The target was a thioesterase family protein from Actinomycetota.

Target sequence: MSTDFEHAIAVSEVADGIYRWVVPDGWQQGRGAWGGLPVGALIGSIRAAQDAAGSGHGSEHSPRLVRSVNCQIYAPVLVGVQQITVNLIRRGSAMSTWSATVIDESGAPSAQITALTGVARELTDPPPISTWSTITVPKVPHWSKIPVLSLPDFAPAFSKHIEQRLIEGIAMSGGAARALGWVQFPDQHSWSPEQVYSIVDAWWPTVLAPMTQMRPLATVNFAAHLLMDPAMMPAGEPLIFESFLLGAKDGFLSETRRLWTGDGQLVLENLQSIALIR

Starting binder sequence: NLALFLVSLAQYQDADDEFFDKANEFYEELKKGIFDEEKFIELMDRAKESDPNFTDKIAESKYDYVKKELGL

Folding the sequences together gives this model.
């Protein structure tokens, strides 16, 4: 069963490597679509192009998962007809590099992604994860004990498609520059790559927690690294979201975000550059 | 939570600096329990000028929310 998000990012191939995407109304944050929406559509288009490229070749048995993305957002992605152009930059024996760009009807680009896809590789002598990592899942109450955040009707349109359970990081509270909670799409069952990469953007900028004066902000750069196969994630369960403001200078902010499964496996790391617009 | 009203104004990214200054000043008044309807209307008018998706229904929703949060 497709979720509303999967319908919203759905594309159709109109020529080799060229996809039509009708950006739906009701997913905006401000003038344009919430940033997670074009990220999902771009990844979906890359995956469709990769599948099409491999369909006539009989020897590749392992899927090339989208292992990392770098996304630049140039301008609002507006409601209506858009084109996504996908290019294979390089195909190696185990990894491929792709790019994709959202282009409006005037020919102007609004967002671009570069993605690395790759097969799983066995580590010959891996250290145990506990000896490699100082990163541990945050200790949080089970999601069933925390209500889904109720937002007023004037909240950004996209937020009606997201369920957040807030633990820490209340906007405009003057608190620490950290956020913590649970996130999912309504009717979530199995996790798709598009859902995982996109939902990390669902939370408001971490800097809003310590702020006492509102300033308009926009994510301008989005980098993410996938650390768990979405097919292996528990179905029907939200993810733990955590974030930290790493630094701010001259109206540019850097923050990191992480997604974890409820049982403590790291799913995705995300680094965002955020700009004060005024 | 009055902060939700203020944060919602960040979506009017094409509005000018005066809009955001006035929004923050209005928010400080709201925290003191002061609701100046003329200032609210001015903010909504400026938001409407900056965003083609702005509707009177959205303005009414914000108005009702602020009044409710203030106990009015």
């Amino acid at each position: 069963m497709s979720t509303d998000f999967e319908h919203a990012i759905a594309v159709s191939e109109v020529a080799d490597g060229i996809y039509r995407w009708v950006v739906p109304d009701g997913w905006q944050q401000g003038r344009g679509a919430w940033g997670g929406l074009p990220v999902g559509a771009l990844i979906g288009s890359i995956r469709a192009a990769q599948d099409a490229a491999g369909s006539g070749h009989g020897s590749e048995h392992s899927p090339r998962l989208v292992r990392s993305v770098n996304c630049q957002i140039y301008a609002p992605v507006l409601v209506g007809v858009q084109q996504i152009t996908v290019n294979l930059i390089r195909r190696g024996s185990a990894m491929s590099t792709w790019s994709a760009t959202v282009i409006d009807e005037s020919g102007a680009p609004s967002a671009q992604i570069t993605a690395l896809t790759g097969v799983a590789r066995e580590l010959t002598d891996p250290p145990p994860i506990s000896t490699w990592s100082t990163i541990t899942v945050p200790k949080v109450p089970h999601w069933s004990k925390i209500p889904v955040l109720s937002l007023p009707d004037f909240a950004p349109a996209f937020s009606k498609h997201i369920e957040q359970r807030l633990i820490e990081g209340i906007a405009m509270s003057g608190g620490a520059a950290r956020a913590l909670g649970w996130v999912q799409f309504p009717d979530q069952h199995s996790w798709s790559p598009e859902q995982v990469y996109s939902i990390v953007d669902a939370w408001w900028p971490t800097v809003l927690a310590p702020m006492t004066q509102m300033r308009p902000l926009a994510t301008v750069n989005f980098a993410a690294h996938l650390l768990m196969d979405p097919a292996m994630m528990p179905a029907g369960e939200p993810l733990i979201f955590e974030s930290f403001l790493l630094g701010a200078k001259d109206g540019f902010l850097s923050e990191t975000r992480r997604l974890w499964t409820g049982d403590g496996q790291l799913v995705l790391e995300n680094l965002q550059s955020i700009a004060l617009i005024r | 939570n009055l902060a939700l009203f203020l944060v919602s104004l960040a979506q009017y990214q094409d509005a000018d600096d005066e809009f955001f200054d006035k929004a923050n000043e209005f928010y400080e008044e709201l925290k003191k329990g002061i609701f100046d309807e003329e200032k609210f209307i001015e903010l909504m008018d400026r938001a409407k000028e900056s965003d083609p998706n702005f509707t009177d229904k959205i303005a009414e929703s914000k108005y009702d929310y602020v009044k409710k949060e203030l106990g009015l």

Every structure and every effect on binding that I describe came from computational prediction rather than from a laboratory experiment.

## Trial 1: N53K

We began in a binder loop, with N53K. The asparagine only grazed the target's Q28, G30 and R31. The way I see it, the edit was a non-event for predicted binding, and the starting sequence remained the working design.

The lysine did form a salt bridge with the target's D25. A charge pair at the edge of an interface competes with water and ties down a flexible side chain, which may be why this one bought nothing.

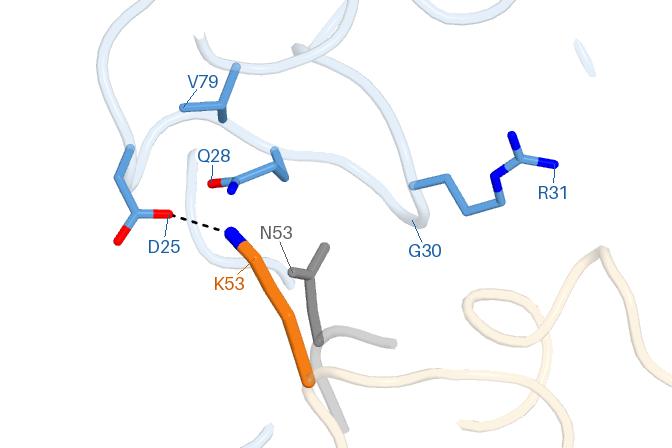
N53K beside target D25, Q28, G30, R31 and V79, with the old side chain in gray, the new one in orange and the target's residues in blue. The close-ups each come from a single predicted structure, whose polar contacts are dashed; the text follows the consensus of the predictions, so the two can differ.

## Trial 2: K62M

Next came K62M, in the binder's fourth helix, where the lysine lay against the target's F154. The predictions said that K62M probably improved binding, and it entered the working design.

The methionine rested on the same ring. Elsewhere, binder L4 shifted from target P152 to L151, and binder Q11 settled against target G30, hydrogen bonding to its backbone. Methionine offers a long, flexible side chain without lysine's charge, so I suspect it made a better neighbor for an oily aromatic ring.

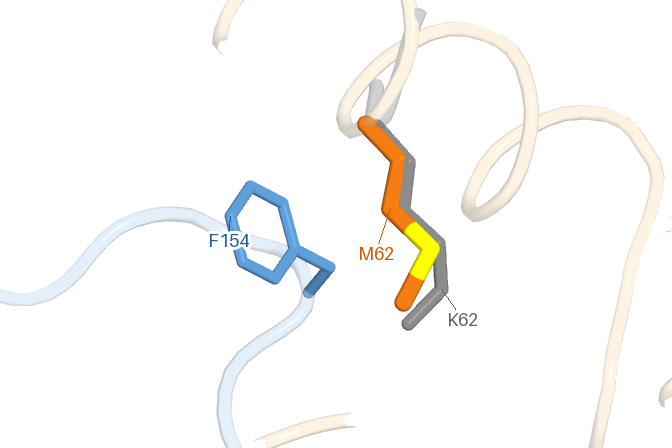
K62M next to target F154.

## Trial 3: L9W/D51S/S61V

L9W/D51S/S61V changed residues at the fringe of the interface. L9, in the binder's first helix, brushed target M214; the loop residue D51 brushed target G30 and R31; and S61, in the fourth helix, brushed target D153 and F154. Put simply, the edits were predicted to make this binder stick far less tightly, and they were dropped.

The complex no longer had a reliable predicted arrangement, so there were no new contacts to interpret. I could not tell which edit was responsible.

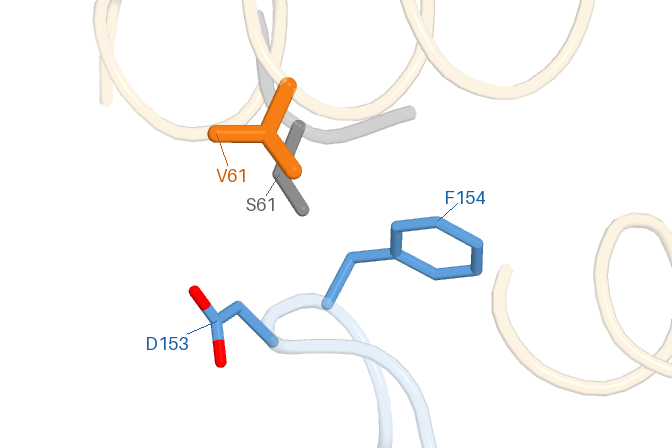
S61V near target D153 and F154.

## Trial 4: V7L/D16S/D17L

Then we had V7L/D16S/D17L. V7, in the binder's first helix, touched target M172. D16, in a loop, hardly reached target R278, while D17, in the second helix, formed a salt bridge with it. With these edits, the modelled binder held the target about as firmly as before, and the working design stayed as it was.

L7 extended its reach to target A171 and L208. S16 had no lasting contact, and L17 leaned on R278 without the charge pairing. Binder Q11 lost its hold on target G30, and binder Q13 lost its hydrogen bond to the backbone of target L217. Extra hydrophobic packing may have roughly offset the polar losses.

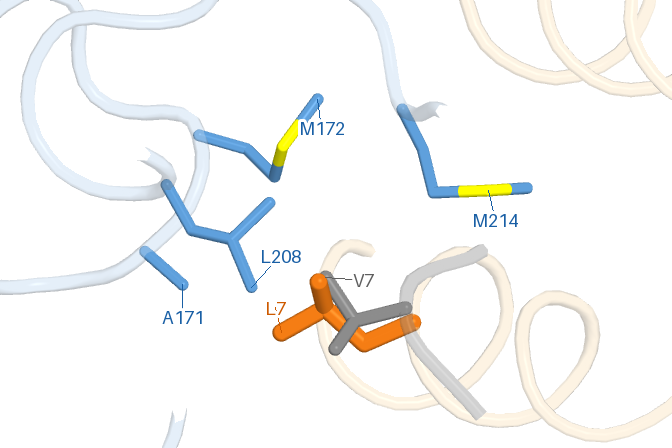
V7L among target A171, M172, L208 and M214.

## Trial 5: D14E/D17E/F20P

D14E/D17E/F20P involved the binder's first loop and second helix. D14 formed a salt bridge with target R31, D17 formed one with target R278, and F20 covered target M214, P216 and R278. The way I see it, this was a large loss for predicted binding, and none of it was kept.

Both glutamates kept the charge, yet neither kept its salt bridge: E14 hydrogen bonded to R278 through its backbone, and E17 merely rested against it. P20 touched only P216. Binder V7, Q13 and A15 also lost contacts. Proline removes the aromatic surface and tends to disrupt a helix, which made it my suspect, though it was never tested alone.

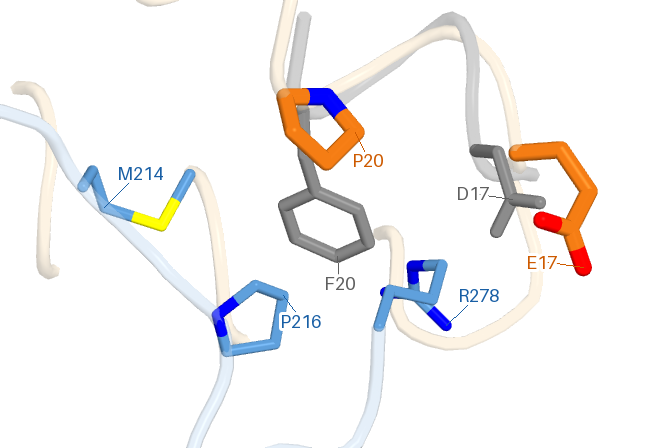
F20P and D17E with target M214, P216 and R278.

## Trial 6: Q13D/A15V/M62R

The next edits were Q13D/A15V/M62R. In the binder's first loop, Q13 hydrogen bonded to the backbone of target L217, and both Q13 and A15 used their own backbones to bond to target R278. M62 lay on target F154. By the predictions, the combination probably impaired binding, so it was set aside.

D13 gained a salt bridge with target R31 and touched P216 and I277, but gave up the earlier hydrogen bonds. V15 scarcely reached R278. R62 stayed on F154 and bonded to its backbone, while binder V7 and Q11 lost target M172 and G30, respectively. Loosening the loop's hydrogen bonds and putting a charge back beside F154 could each have contributed.

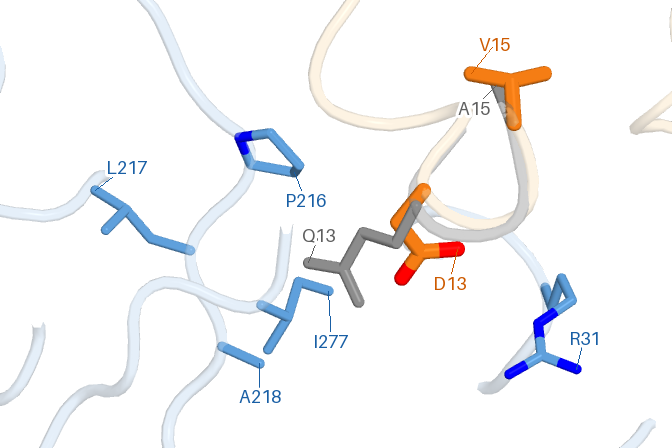
Q13D and A15V with target R31, P216, L217, A218 and I277.

## Trial 7: D51Y

D51Y was a single edit to the binder loop, where the aspartate made only glancing contact with target G30 and R31. Put simply, it was expected to make this binder stick less tightly, and D51 stayed.

The tyrosine found no stable partner on the target. Binder Q11 lost a hydrogen bond to the backbone of target F154, and binder F20 came off target M214. The bulky ring may have disturbed the binder's seating, but the local contacts did not show how.

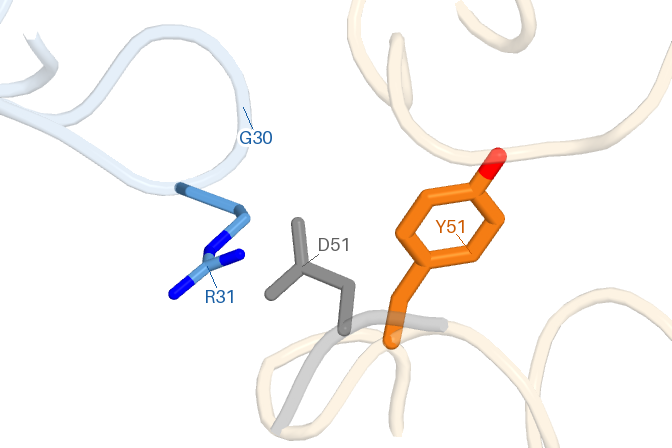
D51Y near target G30 and R31.

## Trial 8: Q13R

Q13R returned to the binder's first loop, where the glutamine bonded to the backbone of target L217 and, through its own backbone, to target R278. With Q13R, the binder was predicted to hold the target more firmly, and the edit joined K62M in the working design.

The arginine kept those hydrogen bonds and added packing against target A218 and I277. Nearby, binder D14 gained a backbone hydrogen bond to R278, and binder D17 packed against that residue too. Arginine probably suited the site because its long stem could lie along the surface while its tip still donated hydrogen bonds.

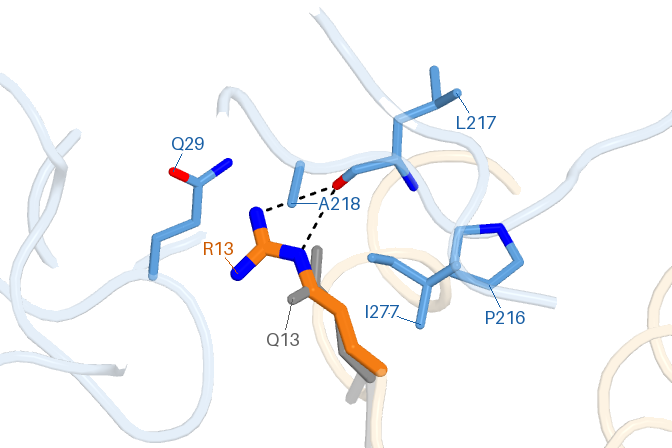
Q13R with target Q29, P216, L217, A218 and I277.

## Trial 9: D51Y with R13 present

D51Y came up again in the updated working design. Here the binder's D51 sat against target G30 and R31 and hydrogen bonded to the R31 backbone. The way I see it, the edit was a loss for computed binding, and it was not adopted.

Tyrosine kept the packing but not the hydrogen bond, and binder R13 lost its bond to the backbone of target L217. Taking both attempts together, I inferred that a small polar side chain fitted beside this target loop better than a large ring.

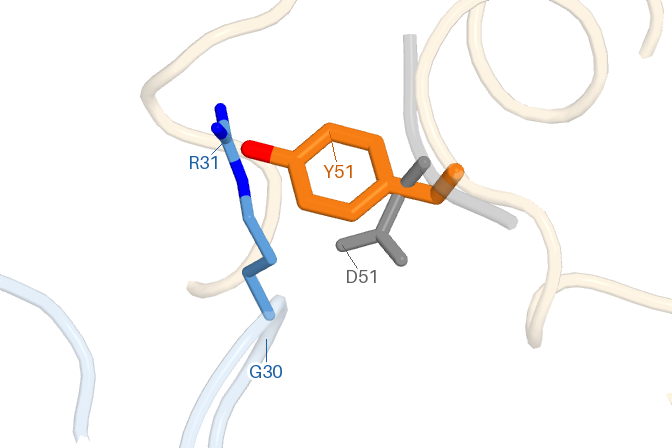
D51Y in the R13 binder, beside target G30 and R31.

## Trial 10: S8Y/A10G/D16Q

Now consider S8Y/A10G/D16Q. In the binder's first helix, S8 touched target F154 and A10 touched target M214, while the loop residue D16 just skimmed target R278. According to the predictions, these edits probably impaired binding severely, and the working design was unchanged.

Y8 spread across target P152, F154, A155 and P156, so a wider footprint was no guarantee of a gain. G10 hardly met M214 or P216, Q16 remained peripheral, and binder Q11 lost contact with target Q29. Glycine may have both removed packing and loosened the helix, although crowding by the tyrosine was also possible.

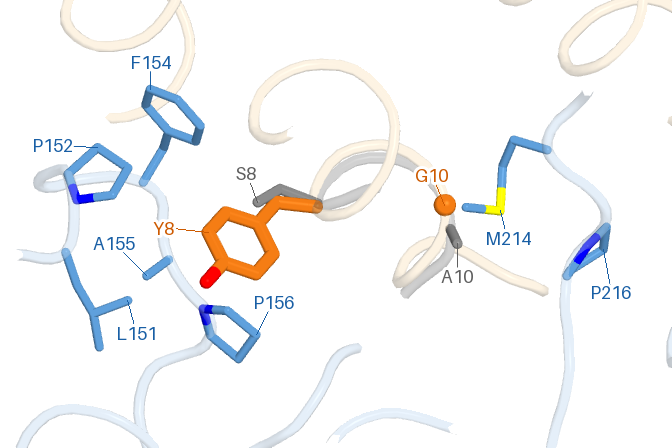
S8Y and A10G with target L151, P152, F154, A155, P156, M214 and P216.

## Trial 11: A3W/A10M/F20W

A3W/A10M/F20W enlarged side chains on the binder's first two helices. A3 touched target M172, A10 touched target M214, and F20 lay on target P216 and R278. Put simply, the edits were predicted to make this binder stick more tightly, and all three went into the working design.

W3 reached a hydrophobic patch formed by target L149, L166, I170, A171 and W204. M10 spanned target L208 and M214, and W20 covered M214 and P216. Binder L6 picked up target M172, and binder L9 and A23 closed in on M214, although R13, D14 and D17 each lost a contact with target R278. Burying more nonpolar surface likely outweighed those losses, but no single edit could be given the credit.

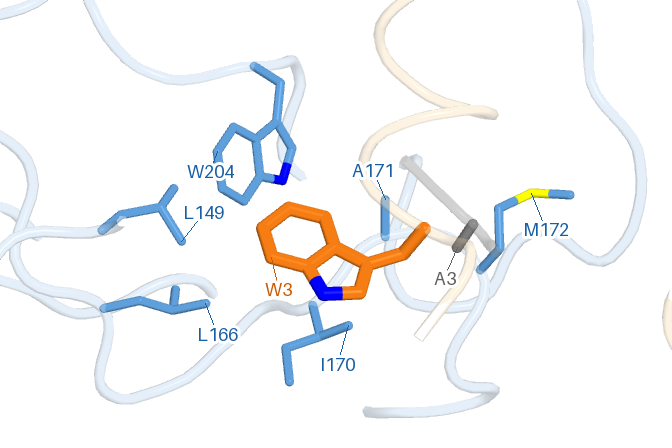
A3W among target L149, L166, I170, A171, M172 and W204.

## Trial 12: W3I/M10Q/D51Q

W3I/M10Q/D51Q altered the binder's W3 in that hydrophobic patch, its M10 on target L208 and M214, and its D51 against target G30 and R31. With these edits, the modelled binder held the target less firmly, so they were discarded.

I3 retained target I170, A171 and W204 but fell short of L149 and L166. Q10 traded its packing for hydrogen bonds to the backbones of target R215 and L217, and Q51 touched only G30. Binder Q11 and N53 also lost their hydrogen bonds to G30, despite a few gains elsewhere. The new polar contacts apparently could not make up for the reduced hydrophobic cover and the weaker hold on the G30 loop.

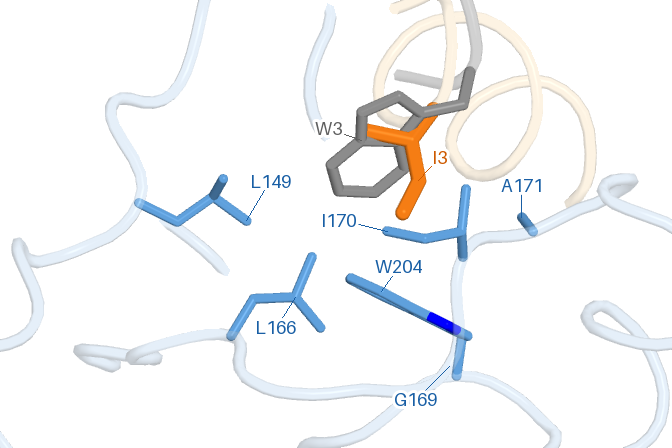
W3I with target L149, L166, G169, I170, A171 and W204.

## Trial 13: M62G

M62G removed the side chain in the binder's fourth helix that rested on target F154. The way I see it, this was a loss for predicted binding, and the methionine stayed.

Glycine left the ring almost untouched, and binder D51 lost its hydrogen bond to target R31. Binder V7, D14 and W20 gained some packing, evidently not enough. Alongside the lysine and arginine versions, this suggested that position 62 benefited from a sizeable, uncharged side chain, though glycine may also have softened the helix.

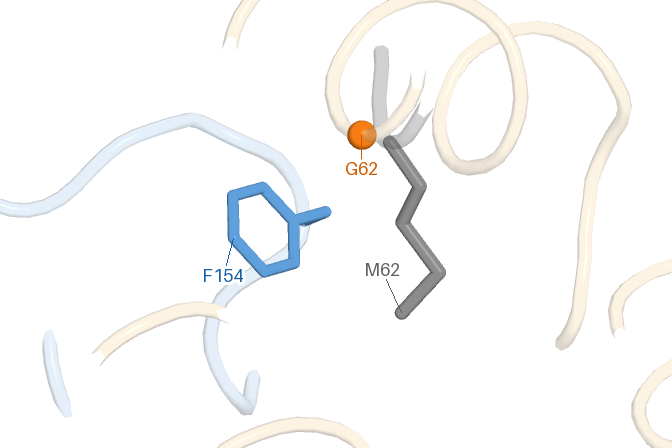
M62G beside target F154.

## Trial 14: R13F

R13F changed the binder's loop arginine, which in this working design hydrogen bonded to the backbone of target Q29 and lay against target P216 and A218. The predictions indicated that R13F probably impaired binding by a wide margin, and it was not carried forward.

The phenylalanine made no consistent contact with the target, and the interface shifted. Binder F5, L9 and Q11 lost their packing on target F154, M214 and Q29, respectively, while new contacts appeared at binder V7, M10 and Q11. Like the earlier aspartate, phenylalanine lacks a side-chain hydrogen bond donor, which I took to be an important requirement here.

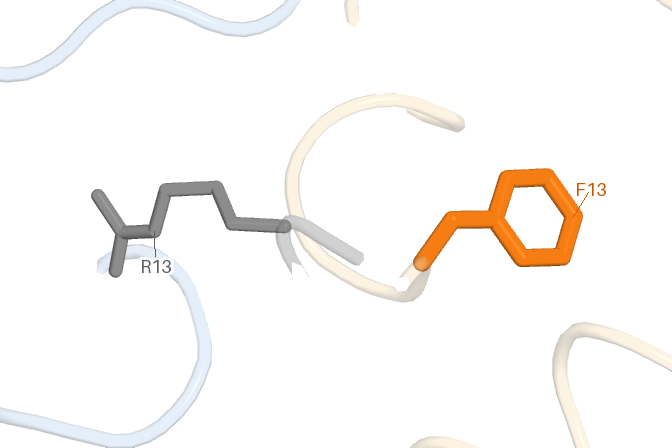
R13F, with the old binder overlaid on the new pose and no target residue near enough to be drawn.

## What the predictions favored

The best design overall came from trial 11 and carried A3W/A10M/Q13R/F20W/K62M. It was predicted to bind far better than the starting design, with a confidently modelled interface.

Final binder sequence: NLWLFLVSLMQYRDADDEFWDKANEFYEELKKGIFDEEKFIELMDRAKESDPNFTDKIAESMYDYVKKELGL

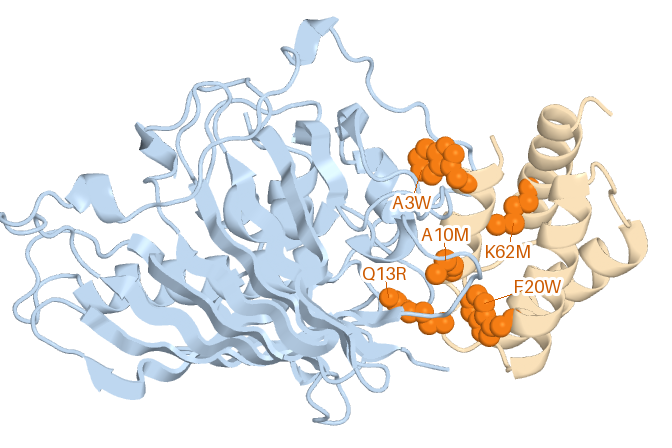
The whole final complex, with the target in pale blue, the binder in pale orange and the side chains that differ from the start as orange spheres.

So what did this target want from a binder? The predictions favored large nonpolar side chains on its hydrophobic surfaces. As a set, that meant tryptophan at binder position 3 for the patch around target I170 and W204, methionine at 10 for target L208 and M214, and tryptophan at 20 for target M214 and P216. Target F154 was best served by methionine at binder position 62, with binder F5, S8, I58, S61 and Y65 also around the ring.

In the binder's loops, the predictions favored polar residues. Position 13 did best with arginine, a long hydrogen bond donor, and position 51 with aspartate, beside target G30 and R31. Binder Q11 and N53 bonded to the same stretch of target backbone. Binder D14 and D17 paired with target R31 and R278, although the D17 salt bridge was given up in one combination at no net predicted cost.

The predictions argued against phenylalanine at binder position 13, tyrosine at 51 and glycine at 62. Less directly, because they came with other edits, they also warned against glycine or proline elsewhere in the contact helices, and against smaller or more polar replacements at positions 3 and 10.